# Side-chain swaps in an antibody Fv designed against YscG

The target is YscG, a type 3 secretion chaperone from Yersinia enterocolitica: MKYKLNVLLAEIALIGTGNHCHEEANCIAEWLHLKGEEEAVQLIQLSSLMNRGDYASALQQGNKSTYPDLEPWLALCEYRLGLGNALESRLNRLATSQDPRIQTFVNGMKEQLKT

The starting antibody Fv is: VH: EVQLVESGGGLVQPGRSLRLSCTASGFTFSNFFMDWVRQAPGKGLEWVAEIFPPALLGHTEYAESVKGRFTISRDDSKSIVYLQMNSLRTEDTALYYCTRLGTYRYKGYLYFGMAVWGKGTTVTVSS VL: DIQMTQSPSSVSASVGDRVTITCRASQSIGTNLNWYQQKPGKAPKLLIYKASSLQSGVPSRFSGSGSGTDFTLTISSLQPEDFASYFCQQAYSIPWTFGGGTKVEME

This is the structural model for those sequences.
Amino acid sequence: MKYKLNVLLAEIALIGTGNHCHEEANCIAEWLHLKGEEEAVQLIQLSSLMNRGDYASALQQGNKSTYPDLEPWLALCEYRLGLGNALESRLNRLATSQDPRIQTFVNGMKEQLKT
Amino acid sequence: EVQLVESGGGLVQPGRSLRLSCTASGFTFSNFFMDWVRQAPGKGLEWVAEIFPPALLGHTEYAESVKGRFTISRDDSKSIVYLQMNSLRTEDTALYYCTRLGTYRYKGYLYFGMAVWGKGTTVTVSS
Amino acid sequence: DIQMTQSPSSVSASVGDRVTITCRASQSIGTNLNWYQQKPGKAPKLLIYKASSLQSGVPSRFSGSGSGTDFTLTISSLQPEDFASYFCQQAYSIPWTFGGGTKVEME
């Protein structure tokens, strides 16, 4: 039950960042921080910054993270910022991932870079 | 032949809703960023929204003038991008174009441009 | 938001003339500038990306120059099919923004 609540709150916060509710999403992130849900906190913060167009701050904050599931978000920031060399370096690291979701992302991004 | 064909435009009253569709053909639709751009009668061009490929997390971006009212989405199985327009205003009156964003690489940098455009579909918001 | 100021708003010219259109960005955008051509009743067509790179199929009489805030589109010898409206567009940051357009019309 408590696990389900934290997941639901994180999902609500992410929806909020996509709908201009950044202050409310931050309040949820502060609560999740108190509960030790640090990956969810980082994701909410990245999503909030990206949805406000601040890809540079999102990338800077996210590069302090060690969470593998957030790597595609950082690659999107590099892509949007036009940082082709940094993006290529990150994709090369991610290419060895065993996670099918990461492999799908890497292949999709590489398709973007072929043109 | 690469094609984008918009539909769903029409005459609507302020406060009402309208859904635009853009059917894509001649390319692997799921690989591309898709955008909406509008042009008010006798005016310049205004970017409206963009949606990322599904492999790239399906992220969306909106112009400030439409945030909270418009939603861009895509159905990659049908090669269609949508624009759901709610709470329409007279200033939303325009010819709406569907576009495909291109990415260009040069010396470690990425550049963007809208290389493929549809013919557009007209939206008129009037009392 | 990055504002794009285009001048002139219109120009009357004859076939064979050299036509120059300018575009100014409200902040530095490096070379992240595109030029589009739009004929009456038609969709815009990408002419130039990255300030000076010609899109495939665009005649060499079109050229672009500039970086930072000041950009120029030049048509070296105007042809009958070049009578159209021209728009600059910054592709530096969201939201993508366009200049107000320049109409090139027959004298």

The site is largely helical, spanning YscG's Met50 to Tyr55, Pro72 to Glu88 and Thr104 to Thr115, plus His20. Antibody residues are marked VH or VL and numbered sequentially along each chain; unmarked residues are YscG's. All structures and outcomes here are computed predictions, untested by experiment.

## VH Glu50 to Gln

What does glutamine do in place of VH Glu50, which forms a salt bridge with Arg80?

The mutant is predicted to bind far worse than the start, and cannot be placed reliably on YscG. Glutamine is similar in size but neutral, so the charge probably matters.

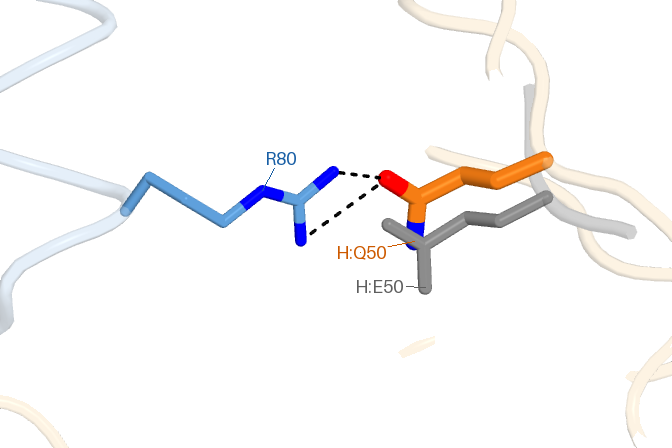
Glutamine (orange) in place of VH Glu50 (gray), with YscG's Arg80 (blue). These views use one predicted model apiece and draw its polar contacts as dashes; some don't hold up in repeat predictions, and the text doesn't count them.

## VH Phe52 to Trp, Ala55 to Leu, Phe112 to Ile

VH Phe52 rests against Leu76 and Arg80, VH Ala55 grazes Phe105, and VH Phe112 meets Tyr79 and Arg80. What if tryptophan, leucine and isoleucine take their respective places?

Predicted binding is worse, so the start stays. Tryptophan adds Met50 and Tyr55 and leucine meets Phe105, but isoleucine hardly reaches its partners, and VH Leu56 loses Phe105 and Gly108. Extra bulk may displace the CDR-H2 loop.

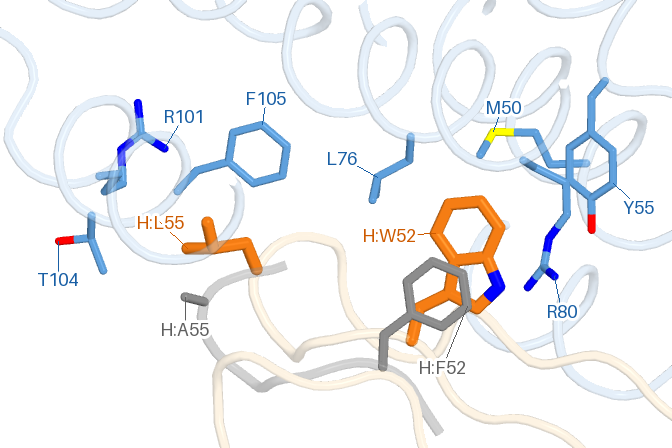
Tryptophan and leucine in place of VH Phe52 and VH Ala55, with Tyr55, Leu76, Arg80 and Phe105.

## VH Arg105 to Pro

How does proline fare in place of VH Arg105, the salt-bridge partner of Glu88?

Predicted binding is about the same, and the start is retained. Proline lies against Leu113 and Thr115; either this compensates, or the bridge contributes little.

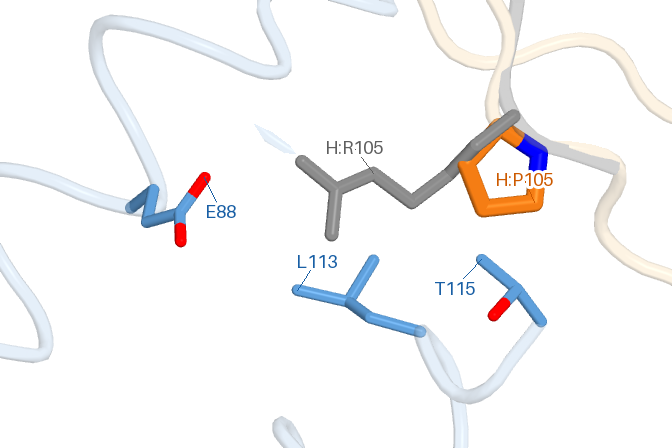
Proline in place of VH Arg105, with Glu88, Leu113 and Thr115.

## VH Phe33 to Tyr, Gly108 to His, Tyr109 to Asn

VH Phe33 contacts Tyr79 and Gln112, VH Gly108 makes backbone hydrogen bonds with Gly84 and Asn85, and VH Tyr109 skims Gly82 and Gly84. What about tyrosine, histidine and asparagine, respectively?

The swaps are predicted to destabilize the complex greatly and are dropped. No dependable structure emerges. The close backbone pairing may need glycine, but no swap is isolated.

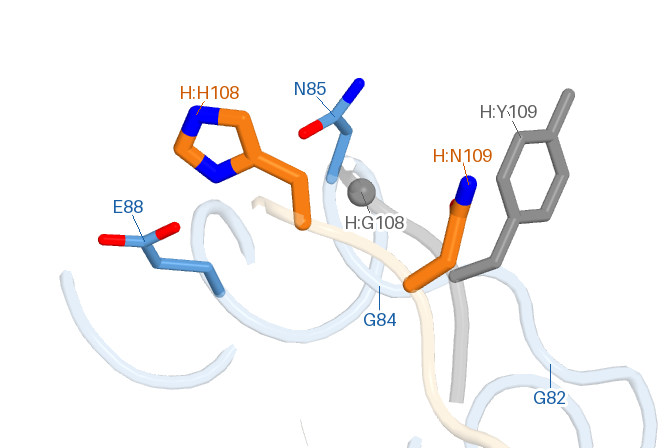
Histidine and asparagine in place of VH Gly108 and VH Tyr109, with Gly82, Gly84 and Asn85.

## VH Phe33 to Val, Thr103 to Ile

What follows from valine in place of VH Phe33, beside Tyr79 and Gln112, and isoleucine in place of VH Thr103, which hydrogen-bonds to Tyr79 and Thr115?

This mutant is predicted to bind better and becomes the running best. Valine only brushes the old partners, isoleucine touches Tyr79 without hydrogen bonding, and VH Phe52 now reaches Tyr79. Removing a ring may relieve crowding there.

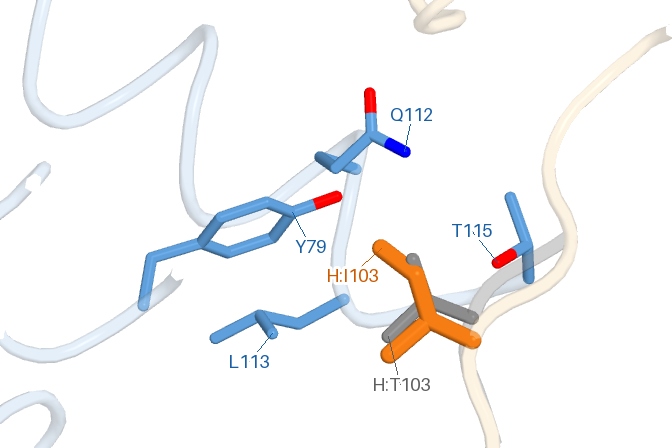
Isoleucine in place of VH Thr103, with Tyr79, Gln112 and Thr115.

## VH Leu101 to His, VL Ile94 to Leu

VH Leu101 grazes Tyr79 and Arg80, while VL Ile94 now leans on Arg80. What happens with histidine and leucine in their respective places?

Predicted binding hardly moves, and neither swap is kept. Histidine only skims Arg80, and leucine meets Tyr55 instead, perhaps trading one minor contact for another.

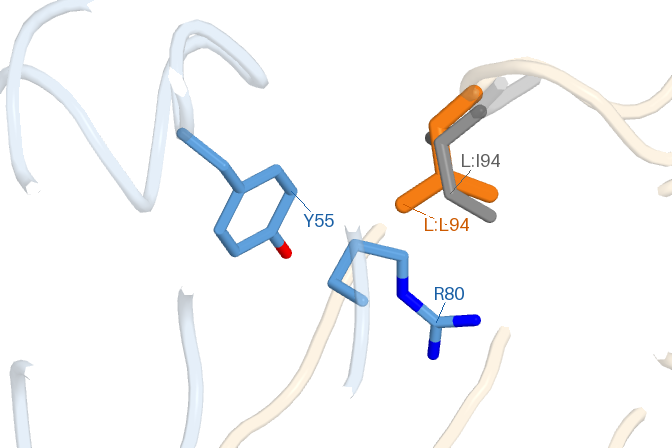
Leucine in place of VL Ile94, with Tyr55 and Arg80.

## VH His59 to Met, VL Ile94 to Trp

VH His59 touches Met50 and Asn51 and hydrogen-bonds to Tyr55. What if methionine replaces it, with tryptophan in place of VL Ile94 beside Arg80?

The complex is predicted to be about as stable, so the running best stands. Methionine shifts to Leu76, while tryptophan covers Gly53, Tyr55 and Arg80, possibly offsetting the lost hydrogen bond.

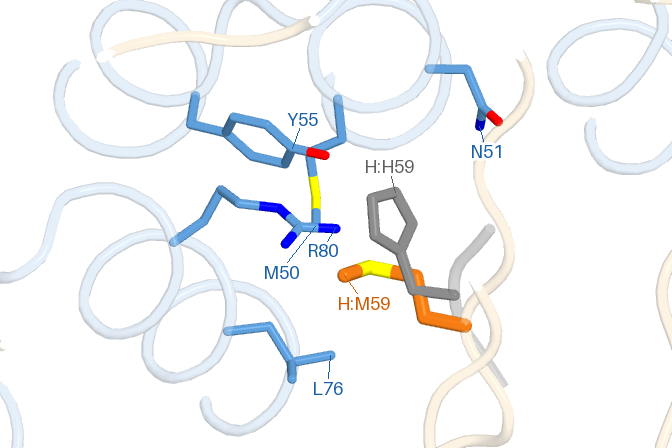
Methionine in place of VH His59, with Met50, Asn51, Tyr55 and Leu76.

## VH His59 to Phe

And phenylalanine alone in place of VH His59, the hydrogen-bond partner of Tyr55?

Again predicted binding is similar, and the swap is set aside. The ring sits against Met50, Tyr55 and Trp73, suggesting that nonpolar contact can substitute for that bond.

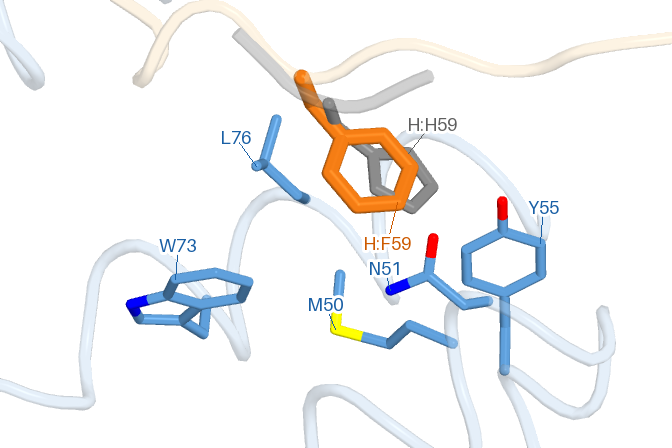
Phenylalanine in place of VH His59, with Met50, Tyr55 and Trp73.

## VH Pro53 to His, VH Phe112 to Leu, VL Ile94 to Tyr

VH Pro53 brushes Gln112, VH Phe112 lies on Tyr79, and VL Ile94 meets Arg80. How do histidine, leucine and tyrosine fare in those respective places?

The mutant is predicted to bind far worse and is discarded. Its placement is too uncertain for contacts to explain why, though losing proline's rigidity or the ring beside Tyr79 could contribute.

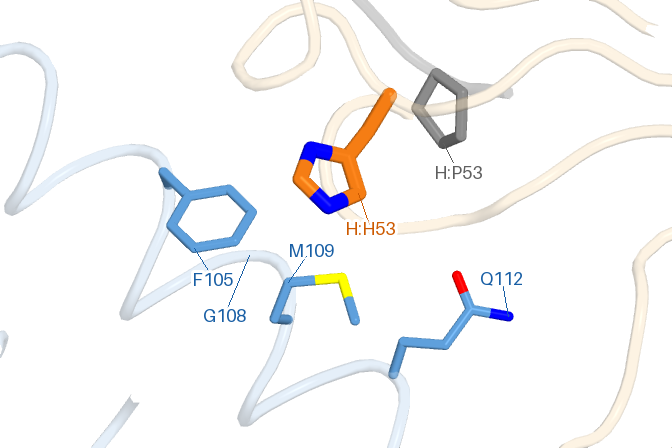
Histidine in place of VH Pro53, with Phe105, Met109 and Gln112.

## VH Ile103 to Thr

What if threonine returns in place of VH Ile103, which rests on Tyr79?

The swap is predicted to stabilize the complex, giving a new running best. Threonine keeps that contact and hydrogen-bonds to Tyr79, Gln112 and, through its backbone, Thr115, so a small polar residue seems to suit this spot. Only VH Val33 now differs from the start, which isolates its predicted benefit.

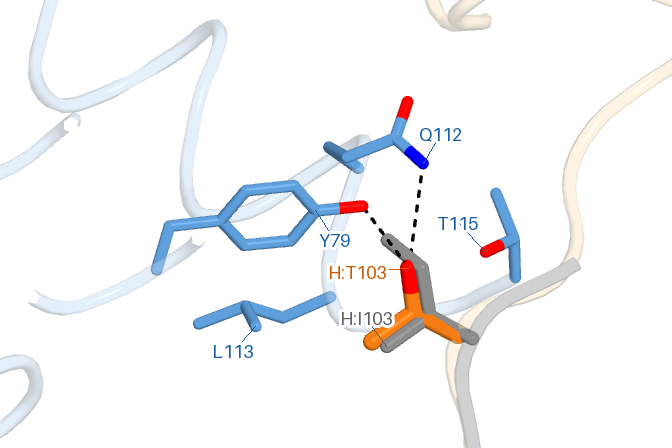
Threonine in place of VH Ile103, with Tyr79, Gln112 and Thr115.

## VH Arg105 to Phe, Leu110 to Phe, Phe112 to Tyr

VH Arg105 bonds with Asn85 and Glu88, VH Leu110 nestles among Tyr79, Gly82, Gly84 and Leu113, and VH Phe112 contacts Tyr79 and Arg80. What do two phenylalanines and a tyrosine do in their places?

They are predicted to destabilize the complex severely, yield no trustworthy arrangement and are dropped. Since VH position 105 tolerates proline, crowding around Tyr79 by the other two swaps is a plausible cause.

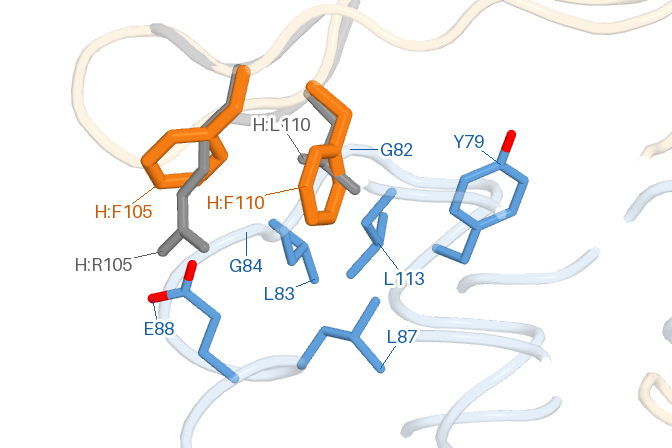
Phenylalanines in place of VH Leu110 and VH Arg105, with Tyr79, Gly82, Glu88 and Leu113.

## VH Ala55 to Glu, Leu56 to Phe, Leu110 to Ala

VH Ala55 grazes Phe105, VH Leu56 covers Phe105, Gly108, Met109 and Gln112, and VH Leu110 reaches Tyr79, Gly82, Gly84 and Leu113. What about glutamate, phenylalanine and alanine, respectively?

Far worse binding is predicted, and none is kept. Both new CDR-H2 residues touch Phe105, but VH Leu57 loses Pro72, Leu76 and Phe105, and alanine retains only Gly82. Poorer hydrophobic packing in both loops is the likely cost.

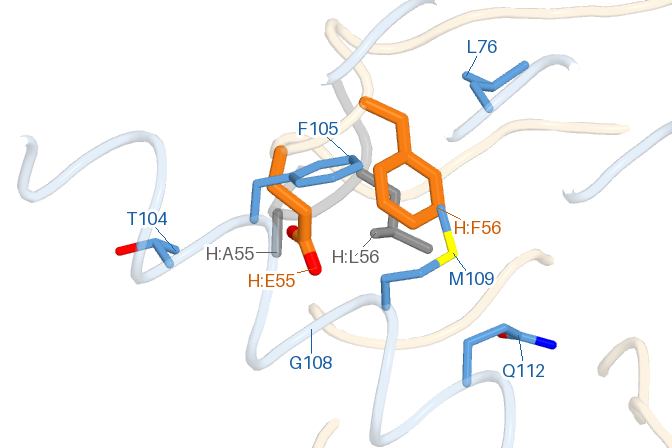
Phenylalanine and glutamate in place of VH Leu56 and VH Ala55, with Leu76, Phe105 and Met109.

## VH Tyr109 to Arg

What comes of arginine in place of VH Tyr109, which skims Gly82 and Gly84?

Predicted binding stays level, leaving the running best unchanged. Arginine hydrogen-bonds to the backbone of Leu81, perhaps gaining little over bonding with water.

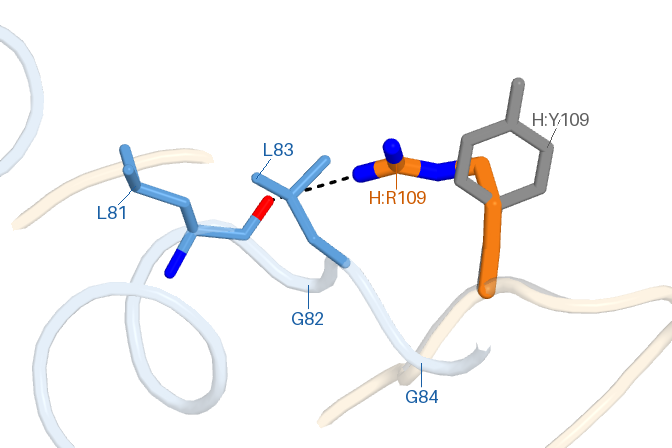
Arginine in place of VH Tyr109, with Leu81, Gly82 and Gly84.

## VH Phe32 to Tyr, Arg105 to Ala, Met114 to Leu

VH Phe32 touches Thr115, VH Arg105 bonds with Asn85 and Glu88, and VH Met114 has no lasting target contact. What if tyrosine, alanine and leucine take their respective places?

Little change in stability is predicted, and the swaps are not carried forward. Tyrosine still touches Thr115, while the others make no consistent contact. The Glu88 bridge again looks dispensable.

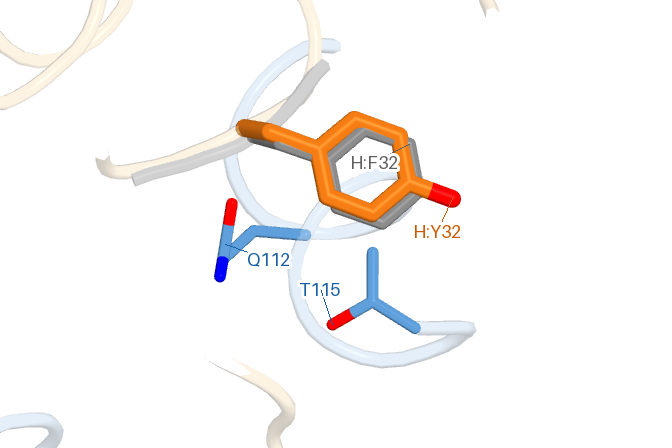
Tyrosine in place of VH Phe32, with Gln112 and Thr115.

## VH Asn31 to Asp, Val33 to Ile, Gly102 to Lys

VH Asn31 hydrogen-bonds to Glu111, VH Val33 contacts Gln112, and VH Gly102 brushes Thr115. How do aspartate, isoleucine and lysine fare in those respective places?

The mutant is predicted to bind slightly better and becomes the running best. Isoleucine reaches both Tyr79 and Gln112. Aspartate gains a backbone hydrogen bond to Gln112 but sits near the like-charged Glu111, and lysine finds no steady partner. Isoleucine's fit may outweigh that repulsion, though no single swap can be credited.

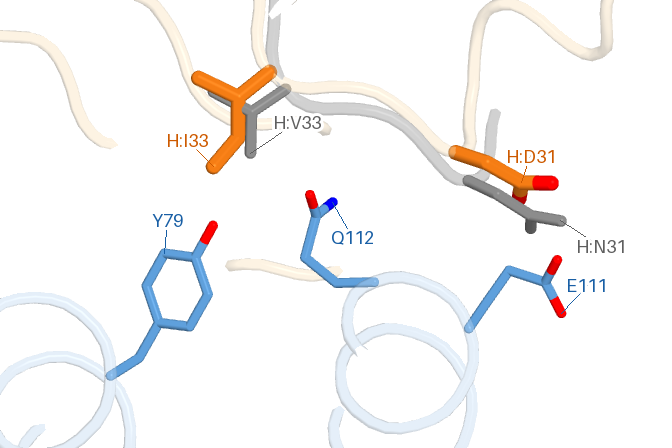
Aspartate and isoleucine in place of VH Asn31 and VH Val33, with Tyr79, Glu111 and Gln112.

## What does YscG want from a binder?

The overall best carries VH Asp31, VH Ile33 and VH Lys102, and is predicted to bind far better than the start: VH: EVQLVESGGGLVQPGRSLRLSCTASGFTFSDFIMDWVRQAPGKGLEWVAEIFPPALLGHTEYAESVKGRFTISRDDSKSIVYLQMNSLRTEDTALYYCTRLKTYRYKGYLYFGMAVWGKGTTVTVSS VL: DIQMTQSPSSVSASVGDRVTITCRASQSIGTNLNWYQQKPGKAPKLLIYKASSLQSGVPSRFSGSGSGTDFTLTISSLQPEDFASYFCQQAYSIPWTFGGGTKVEME

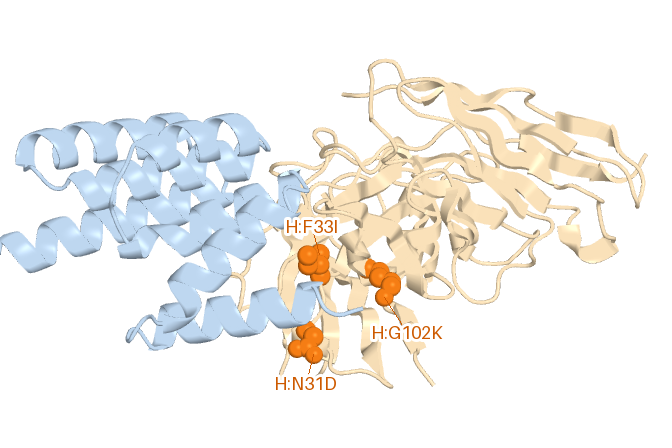
The final complex, with YscG pale blue, the Fv pale orange and side chains that differ from the start as orange spheres.

The predictions favor an interface centered on Tyr79 and Arg80. Arg80 calls for the negative charge of VH Glu50. Tyr79 prefers the small, polar VH Thr103 and a branched aliphatic residue over phenylalanine at VH position 33.

They also favor keeping aromatic VH Phe52 and VH Phe112, leucines at VH positions 56, 57 and 110, and the backbone pairing of VH Gly108, although that evidence comes from contacts and combined swaps. VH positions 59, 105 and 109 tolerate some variety without predicted gain.

The changes to avoid, by these predictions, are neutralizing VH Glu50 and resizing several closely packed side chains at once.